# Swapping side chains on a minibinder for a Frondihabitans antitoxin domain protein

The target is an antitoxin Xre/MbcA/ParS-like toxin-binding domain-containing protein from Frondihabitans.

Target sequence: MTDEDLGSWDEYVGPFYDTAGVLRLLRMSANDLESLVKIQGVLRLITGDGMVVYPAFQFGSDGTPLPHLREALNCLNSSPSHGWGDALWLNAPEDDLDGLTPAQALRTDRFEEALLFASQAGSVRLS

Starting minibinder: SDEDFERLMRLLDEAAQVILRLAAEEEHESVREFFRAAKERLERKRKTYSPEQQREMVKDLTEFAERIIA

All structures here are models, and the effects on binding are computed estimates that no experiment has checked.

## Helix 2 and the target's W84 and L88

Step 1 makes three swaps in the binder's second helix: E27M, V31F and F34I. E27 hydrogen-bonds to the backbone of the target's I46, G83 and W84 and rests against S81 and W84. V31 touches target L88, while F34 covers L88, W89 and A92. The combination is predicted to weaken binding greatly, and no reliable bound arrangement emerges. Losing polar anchors while reshaping the neighboring hydrophobic surface may be too much at once.

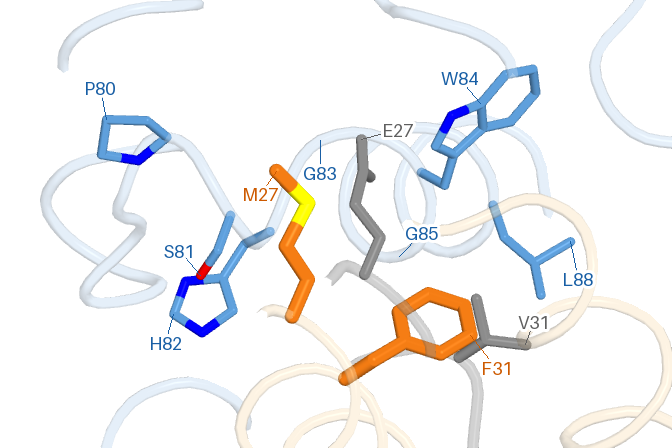
E27M and V31F near target S81, G83, W84 and L88, with old side chains in gray, new ones in orange and target residues in blue. Here and below, any dashes link polar atoms that lie close in one sampled model; some don't hold up in repeat predictions, and the text doesn't count them.

Step 2 returns to the starting template for E27Q, which neutralizes that hydrogen-bonding glutamate, and I68T, in helix 3, where the isoleucine grazes target W9 and L88. The design ranks worse. Q27 bonds to target P80 and W84 but no longer to I46 or G83, and T68 makes no lasting contact. Binder S30 gains a hydrogen bond to the target's G85 backbone, and binder E33 a salt bridge to R125, but these apparently do not compensate.

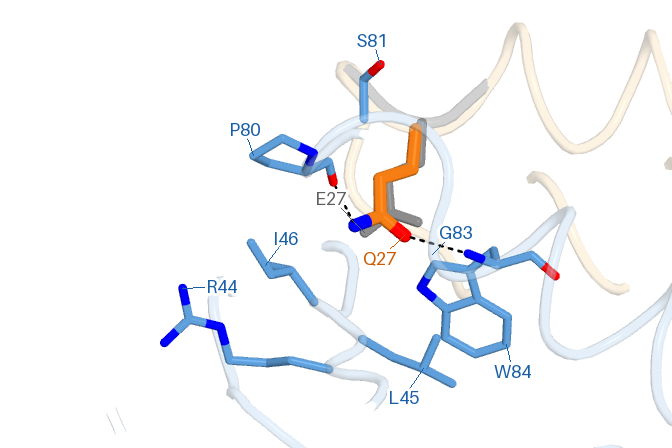
E27Q beside target I46, P80, S81, G83 and W84.

Step 3 pairs E27M, again replacing the backbone-binding glutamate, with E66R, at a position without steady target contact. Predicted binding is reduced. The binder docks differently, with M27 against target G48 and R66 still free. Methionine cannot reproduce the glutamate's hydrogen bonds, which may explain the shift.

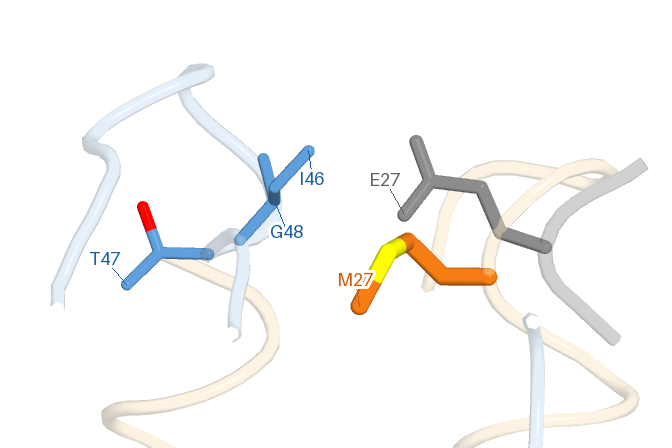
E27M near target I46, T47 and G48, with the old binder laid onto the new pose.

## The acidic loop and the W84 patch

Step 4 introduces Q53R and D60R in helix 3. Binder Q53 has no stable partner, and D60 lies against target P93. The pair is predicted to strengthen binding and becomes the template. R53 forms a salt bridge with target D96, R60 spans P93 and G99, and binder S30 bonds to the G85 backbone. This target loop carries E94, D95, D96 and D98, so removing an acid and adding two arginines probably suits its charge, though neither swap is tested alone.

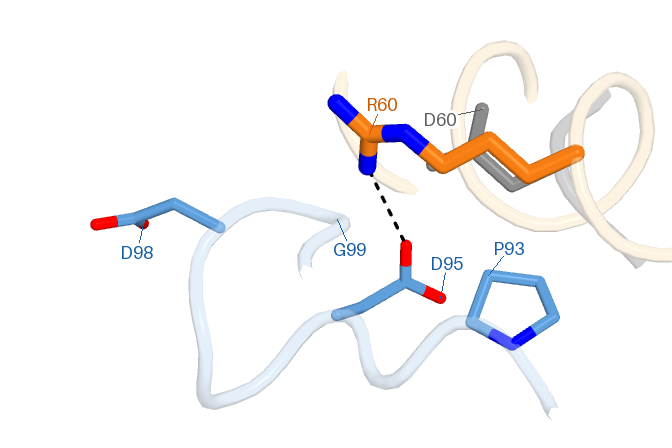
D60R beside target P93, D95, D98 and G99.

Step 5 combines E27A, F34L, R60K and R67L. These replace the glutamate bonded to the target backbone, the ring on target L88, W89 and A92, and the arginines on P93 and G99 and on Y12. The variant comes out behind in the prediction. A27 touches only W84, L34 exchanges A92 for G85, K60 keeps its neighbors, and L67 lets go. Binder R41 gains a salt bridge to target D96, but I19 leaves W84, V31 leaves L88 and S30 loses its G85 bond. A looser hydrophobic patch is a plausible cause.

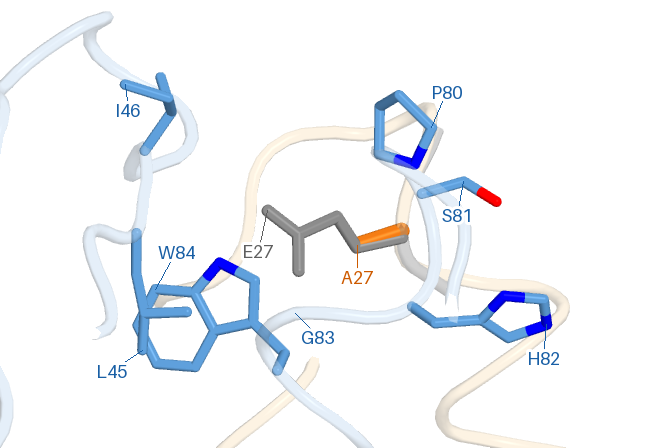
E27A among target I46, S81, G83 and W84.

Step 6 tries E27T, at the same backbone-binding position, with I68V, shortening a side chain that touches target W9 in the template. It ranks much worse. T27 stays against target S81 and W84 without hydrogen bonds, V68 moves to Y12, and binder R67 picks up E11, while I19 loses W84. A branched side chain that makes no polar contact may fit poorly at 27.

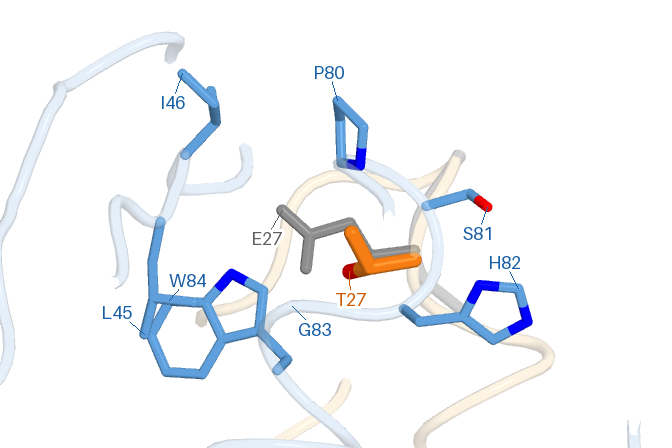
E27T among target I46, S81, G83 and W84.

Step 7 brings I19V, E26N, R53A and R60Q. Binder I19 sits on target W9, W84 and L88, E26 brushes S81, R53 pairs with D96, and R60 covers P93 and G99. The set is predicted to be very harmful. V19 loses W84, A53 loses the salt bridge and Q60 keeps only P93, while N26 still skims S81. Binder R67 gains target E11, and S30 drops its G85 bond. Removing both positive charges from the acidic loop likely contributes, as may the smaller residue at 19.

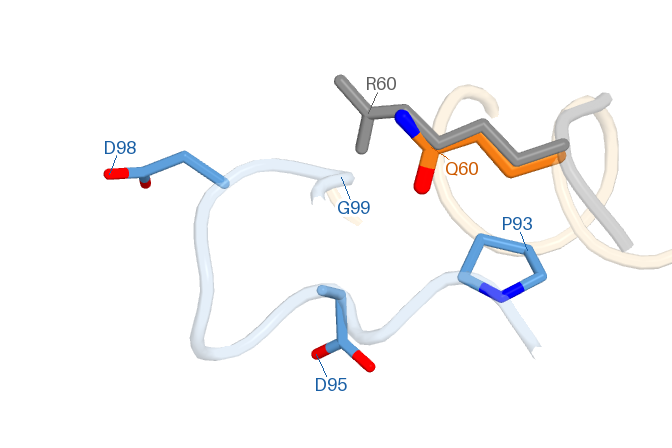
R60Q beside target P93, D95, D98 and G99.

Step 8 makes I19M, E26G, E29D and E63R. Of the old residues, only I19 is well engaged, on target W9, W84 and L88; E26 just reaches S81, and E29 and E63 have no steady partners. Predicted binding is improved, and all four swaps enter the template. The contacts do not explain why: M19 keeps the same neighbors, the other three remain peripheral, and binder S30 loses its bond to the target's S81 backbone. A less negative binder may simply suit this acidic target.

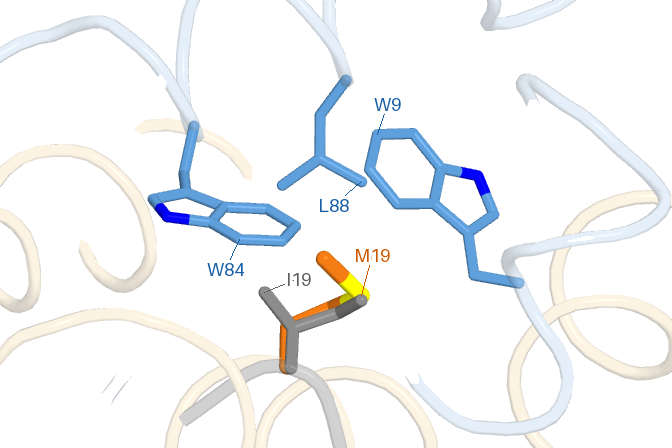
I19M against target W9, W84 and L88.

## Aromatic contacts and the turn after helix 1

Step 9 tests Y49F and F64L. Binder Y49 leans on target D95 and hydrogen-bonds to D96, while F64 lies across Y12, N91, A92 and P93. Predicted binding falls sharply. F49 keeps D95 but lacks the hydroxyl needed for the bond, and L64 reaches only Y12 and P93. Binder R60 also loses target G99, and R67 loses Y12. The hydroxyl, the broad ring at 64, or both seem to matter.

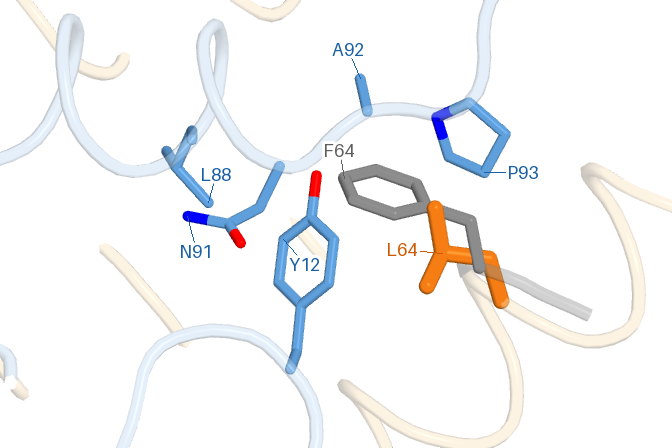
F64L near target Y12, N91, A92 and P93.

Step 10 applies M19R, A23E and G26L. Binder M19 contacts target W9, W84 and L88, A23 sits against W84, and G26 is at the edge of S81. The design ranks far worse, and the model cannot place it with confidence. Charged groups pressed against a hydrophobic patch would be costly to strip of water, and leucine may also strain the turn near 26.

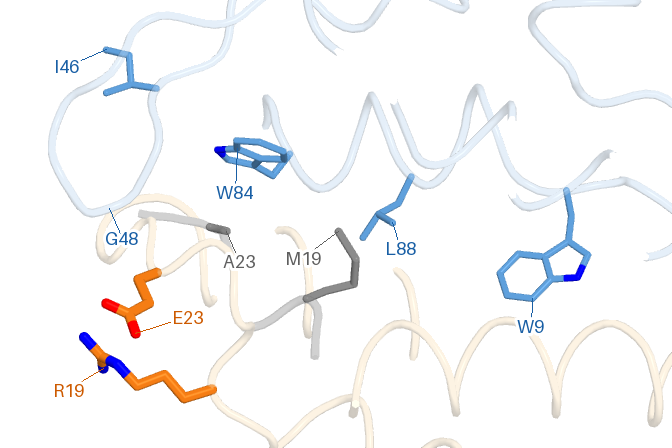
A23E and M19R near target W9, I46, G48, W84 and L88.

## Helix 3 and the target's backbone around S81

Step 11 couples E27D, shortening the side chain bonded to the backbone of target I46, G83 and W84, with R67G, removing one that touches Y12. The swaps are predicted to weaken binding severely, and the docking becomes uncertain. Aspartate may bring its charge close to the target without reaching the same partners, and glycine could destabilize helix 3.

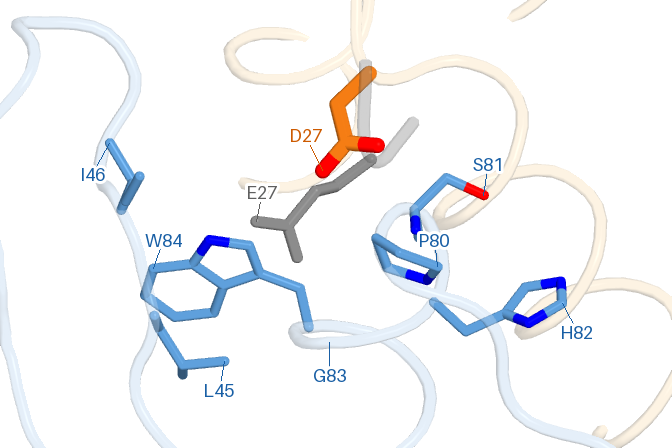
E27D near target I46, S81, G83 and W84.

Step 12 makes two conservative swaps, R60K and I68V. In this template, R60 lies on target P93 and G99, forms a salt bridge with D95 and hydrogen-bonds to the D98 backbone; I68 touches W9. The result ranks worse. V68 retains W9 and K60 retains P93 and G99, but both polar contacts disappear. Arginine's broad guanidinium group may bridge partners that lysine's single amine cannot.

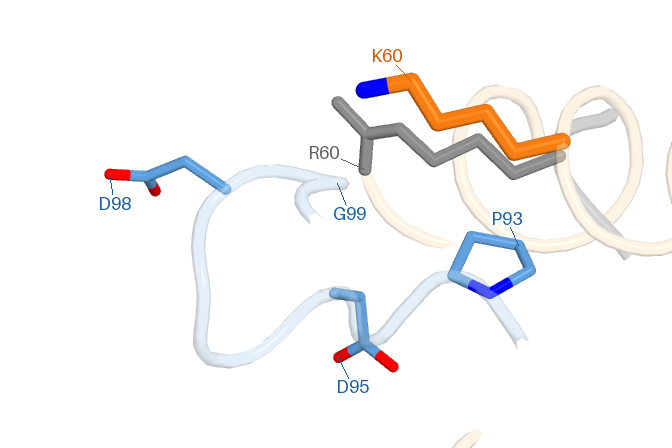
R60K beside target P93, D95, D98 and G99.

Step 13 joins F35M, replacing a ring on target L88, to R60I, replacing the arginine engaged with P93, D95, D98 and G99. It comes out far behind in the prediction. M35 has no lasting contact and I60 touches only P93, although binder S30 regains its bond to the target's S81 backbone. Giving up both hydrophobic coverage and charge pairing probably accounts for the drop.

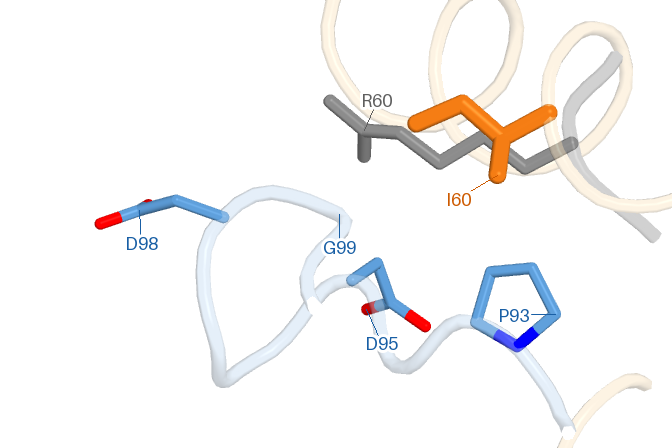
R60I beside target P93, D95, D98 and G99.

Step 14 makes G26A, E27K, R67E and I68L. Binder G26 skims target S81, E27 holds the nearby backbone, R67 touches Y12 and I68 touches W9. Predicted binding is greatly reduced, with no dependable model of the complex. A long cation may be ill suited to a site where glutamate accepts backbone hydrogen bonds, but the four effects cannot be separated.

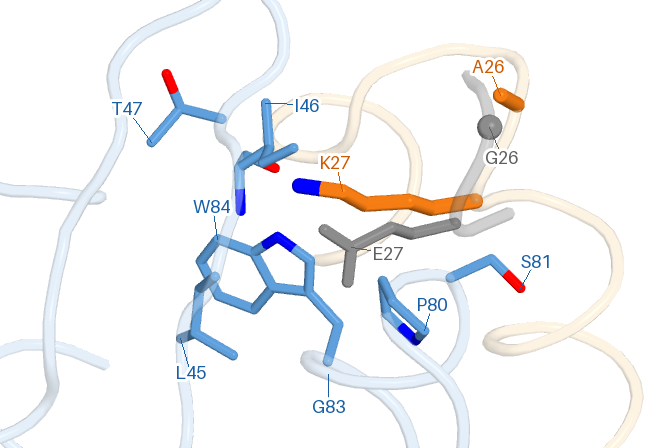
E27K and G26A near target I46, S81, G83 and W84, with the variant laid onto the earlier design's pose.

## Helix 1 and the start of helix 2

Step 15 combines M19I, E27S and E43K. Binder M19 sits on target W9, W84 and L88, E27 bonds to the backbone of I46, G83 and W84, and E43 has no regular partner. The swaps are predicted to be helpful, and this design becomes the template. S27 hydrogen-bonds to the target's S81 backbone and stays against W84, and binder S30 bonds to S81 again. I19 touches only L88, K43 remains free, and R67 leaves Y12. The glutamate is therefore replaceable, at least in this company. Serine may offer a compact hydrogen bond without burying a charge, while E43K further reduces the binder's acidity.

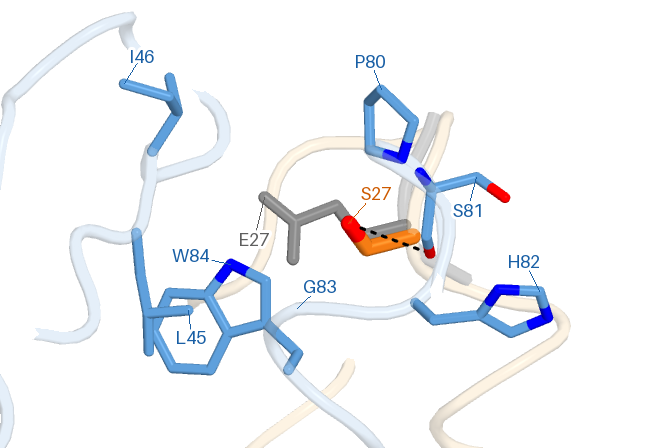
E27S among target I46, S81, G83 and W84.

Step 16 tries L22V and F35Q. Binder L22 nestles against target F16, T47 and W84 and forms a backbone-to-backbone hydrogen bond with G48; F35 rests on L88. The variant ranks much worse. V22 keeps the backbone bond, T47 and W84 but falls short of F16. Q35 makes no steady contact, and binder F34 loses target A92. Both swaps shrink the hydrophobic surface, which is the likely cost.

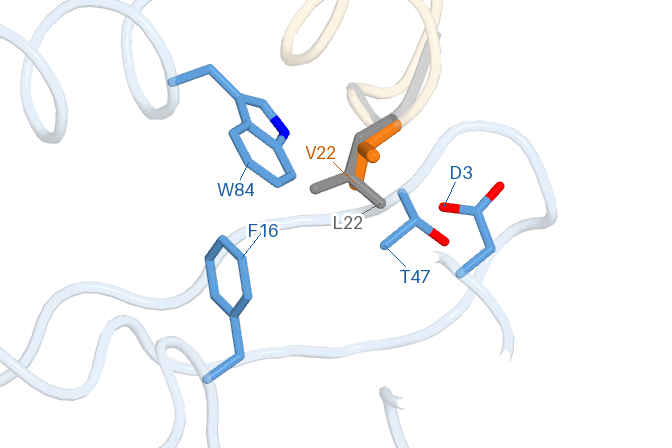
L22V near target F16, T47 and W84.

## What this target wants from a binder

The best design is the template from step 15, which ranks far better than the start and has a confidently predicted interface. It carries E26G, E27S, E29D, E43K, Q53R, D60R and E63R, with position 19 back to isoleucine.

Final minibinder: SDEDFERLMRLLDEAAQVILRLAAEGSHDSVREFFRAAKERLKRKRKTYSPERQREMVKRLTRFAERIIA

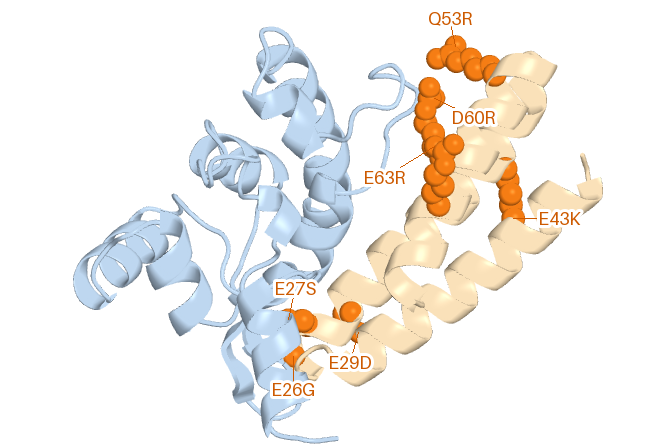
The final complex, with the target pale blue, the binder pale orange and the side chains that differ from the start as orange spheres.

Most swaps come in groups, so preferences at single positions are inferences. The predictions favor hydrophobic coverage of the target's W84 and L88, supplied by isoleucine or methionine at binder position 19, along with L22, a small A23, V31, F34 and F35. Binder F64 and L61 extend that coverage to target P93. Beside this patch, the backbones of binder L22 and A24 pair with target G48 and I46, and serines at 27 and 30 bond to the S81 backbone. Glutamate also serves at 27, whereas every design with methionine, glutamine, alanine, threonine, aspartate or lysine there ranks worse than its template.

Opposite the target's acidic loop, the predictions favor positive side chains: binder R41, K45, R53 and R60, with arginine apparently preferable to lysine at 60 and tyrosine retained at 49. They also lean toward fewer acids elsewhere on the binder. They argue against placing charges at 19 and 23, trimming L22, replacing the phenylalanines at 34, 35 and 64, or removing the arginines that face the loop.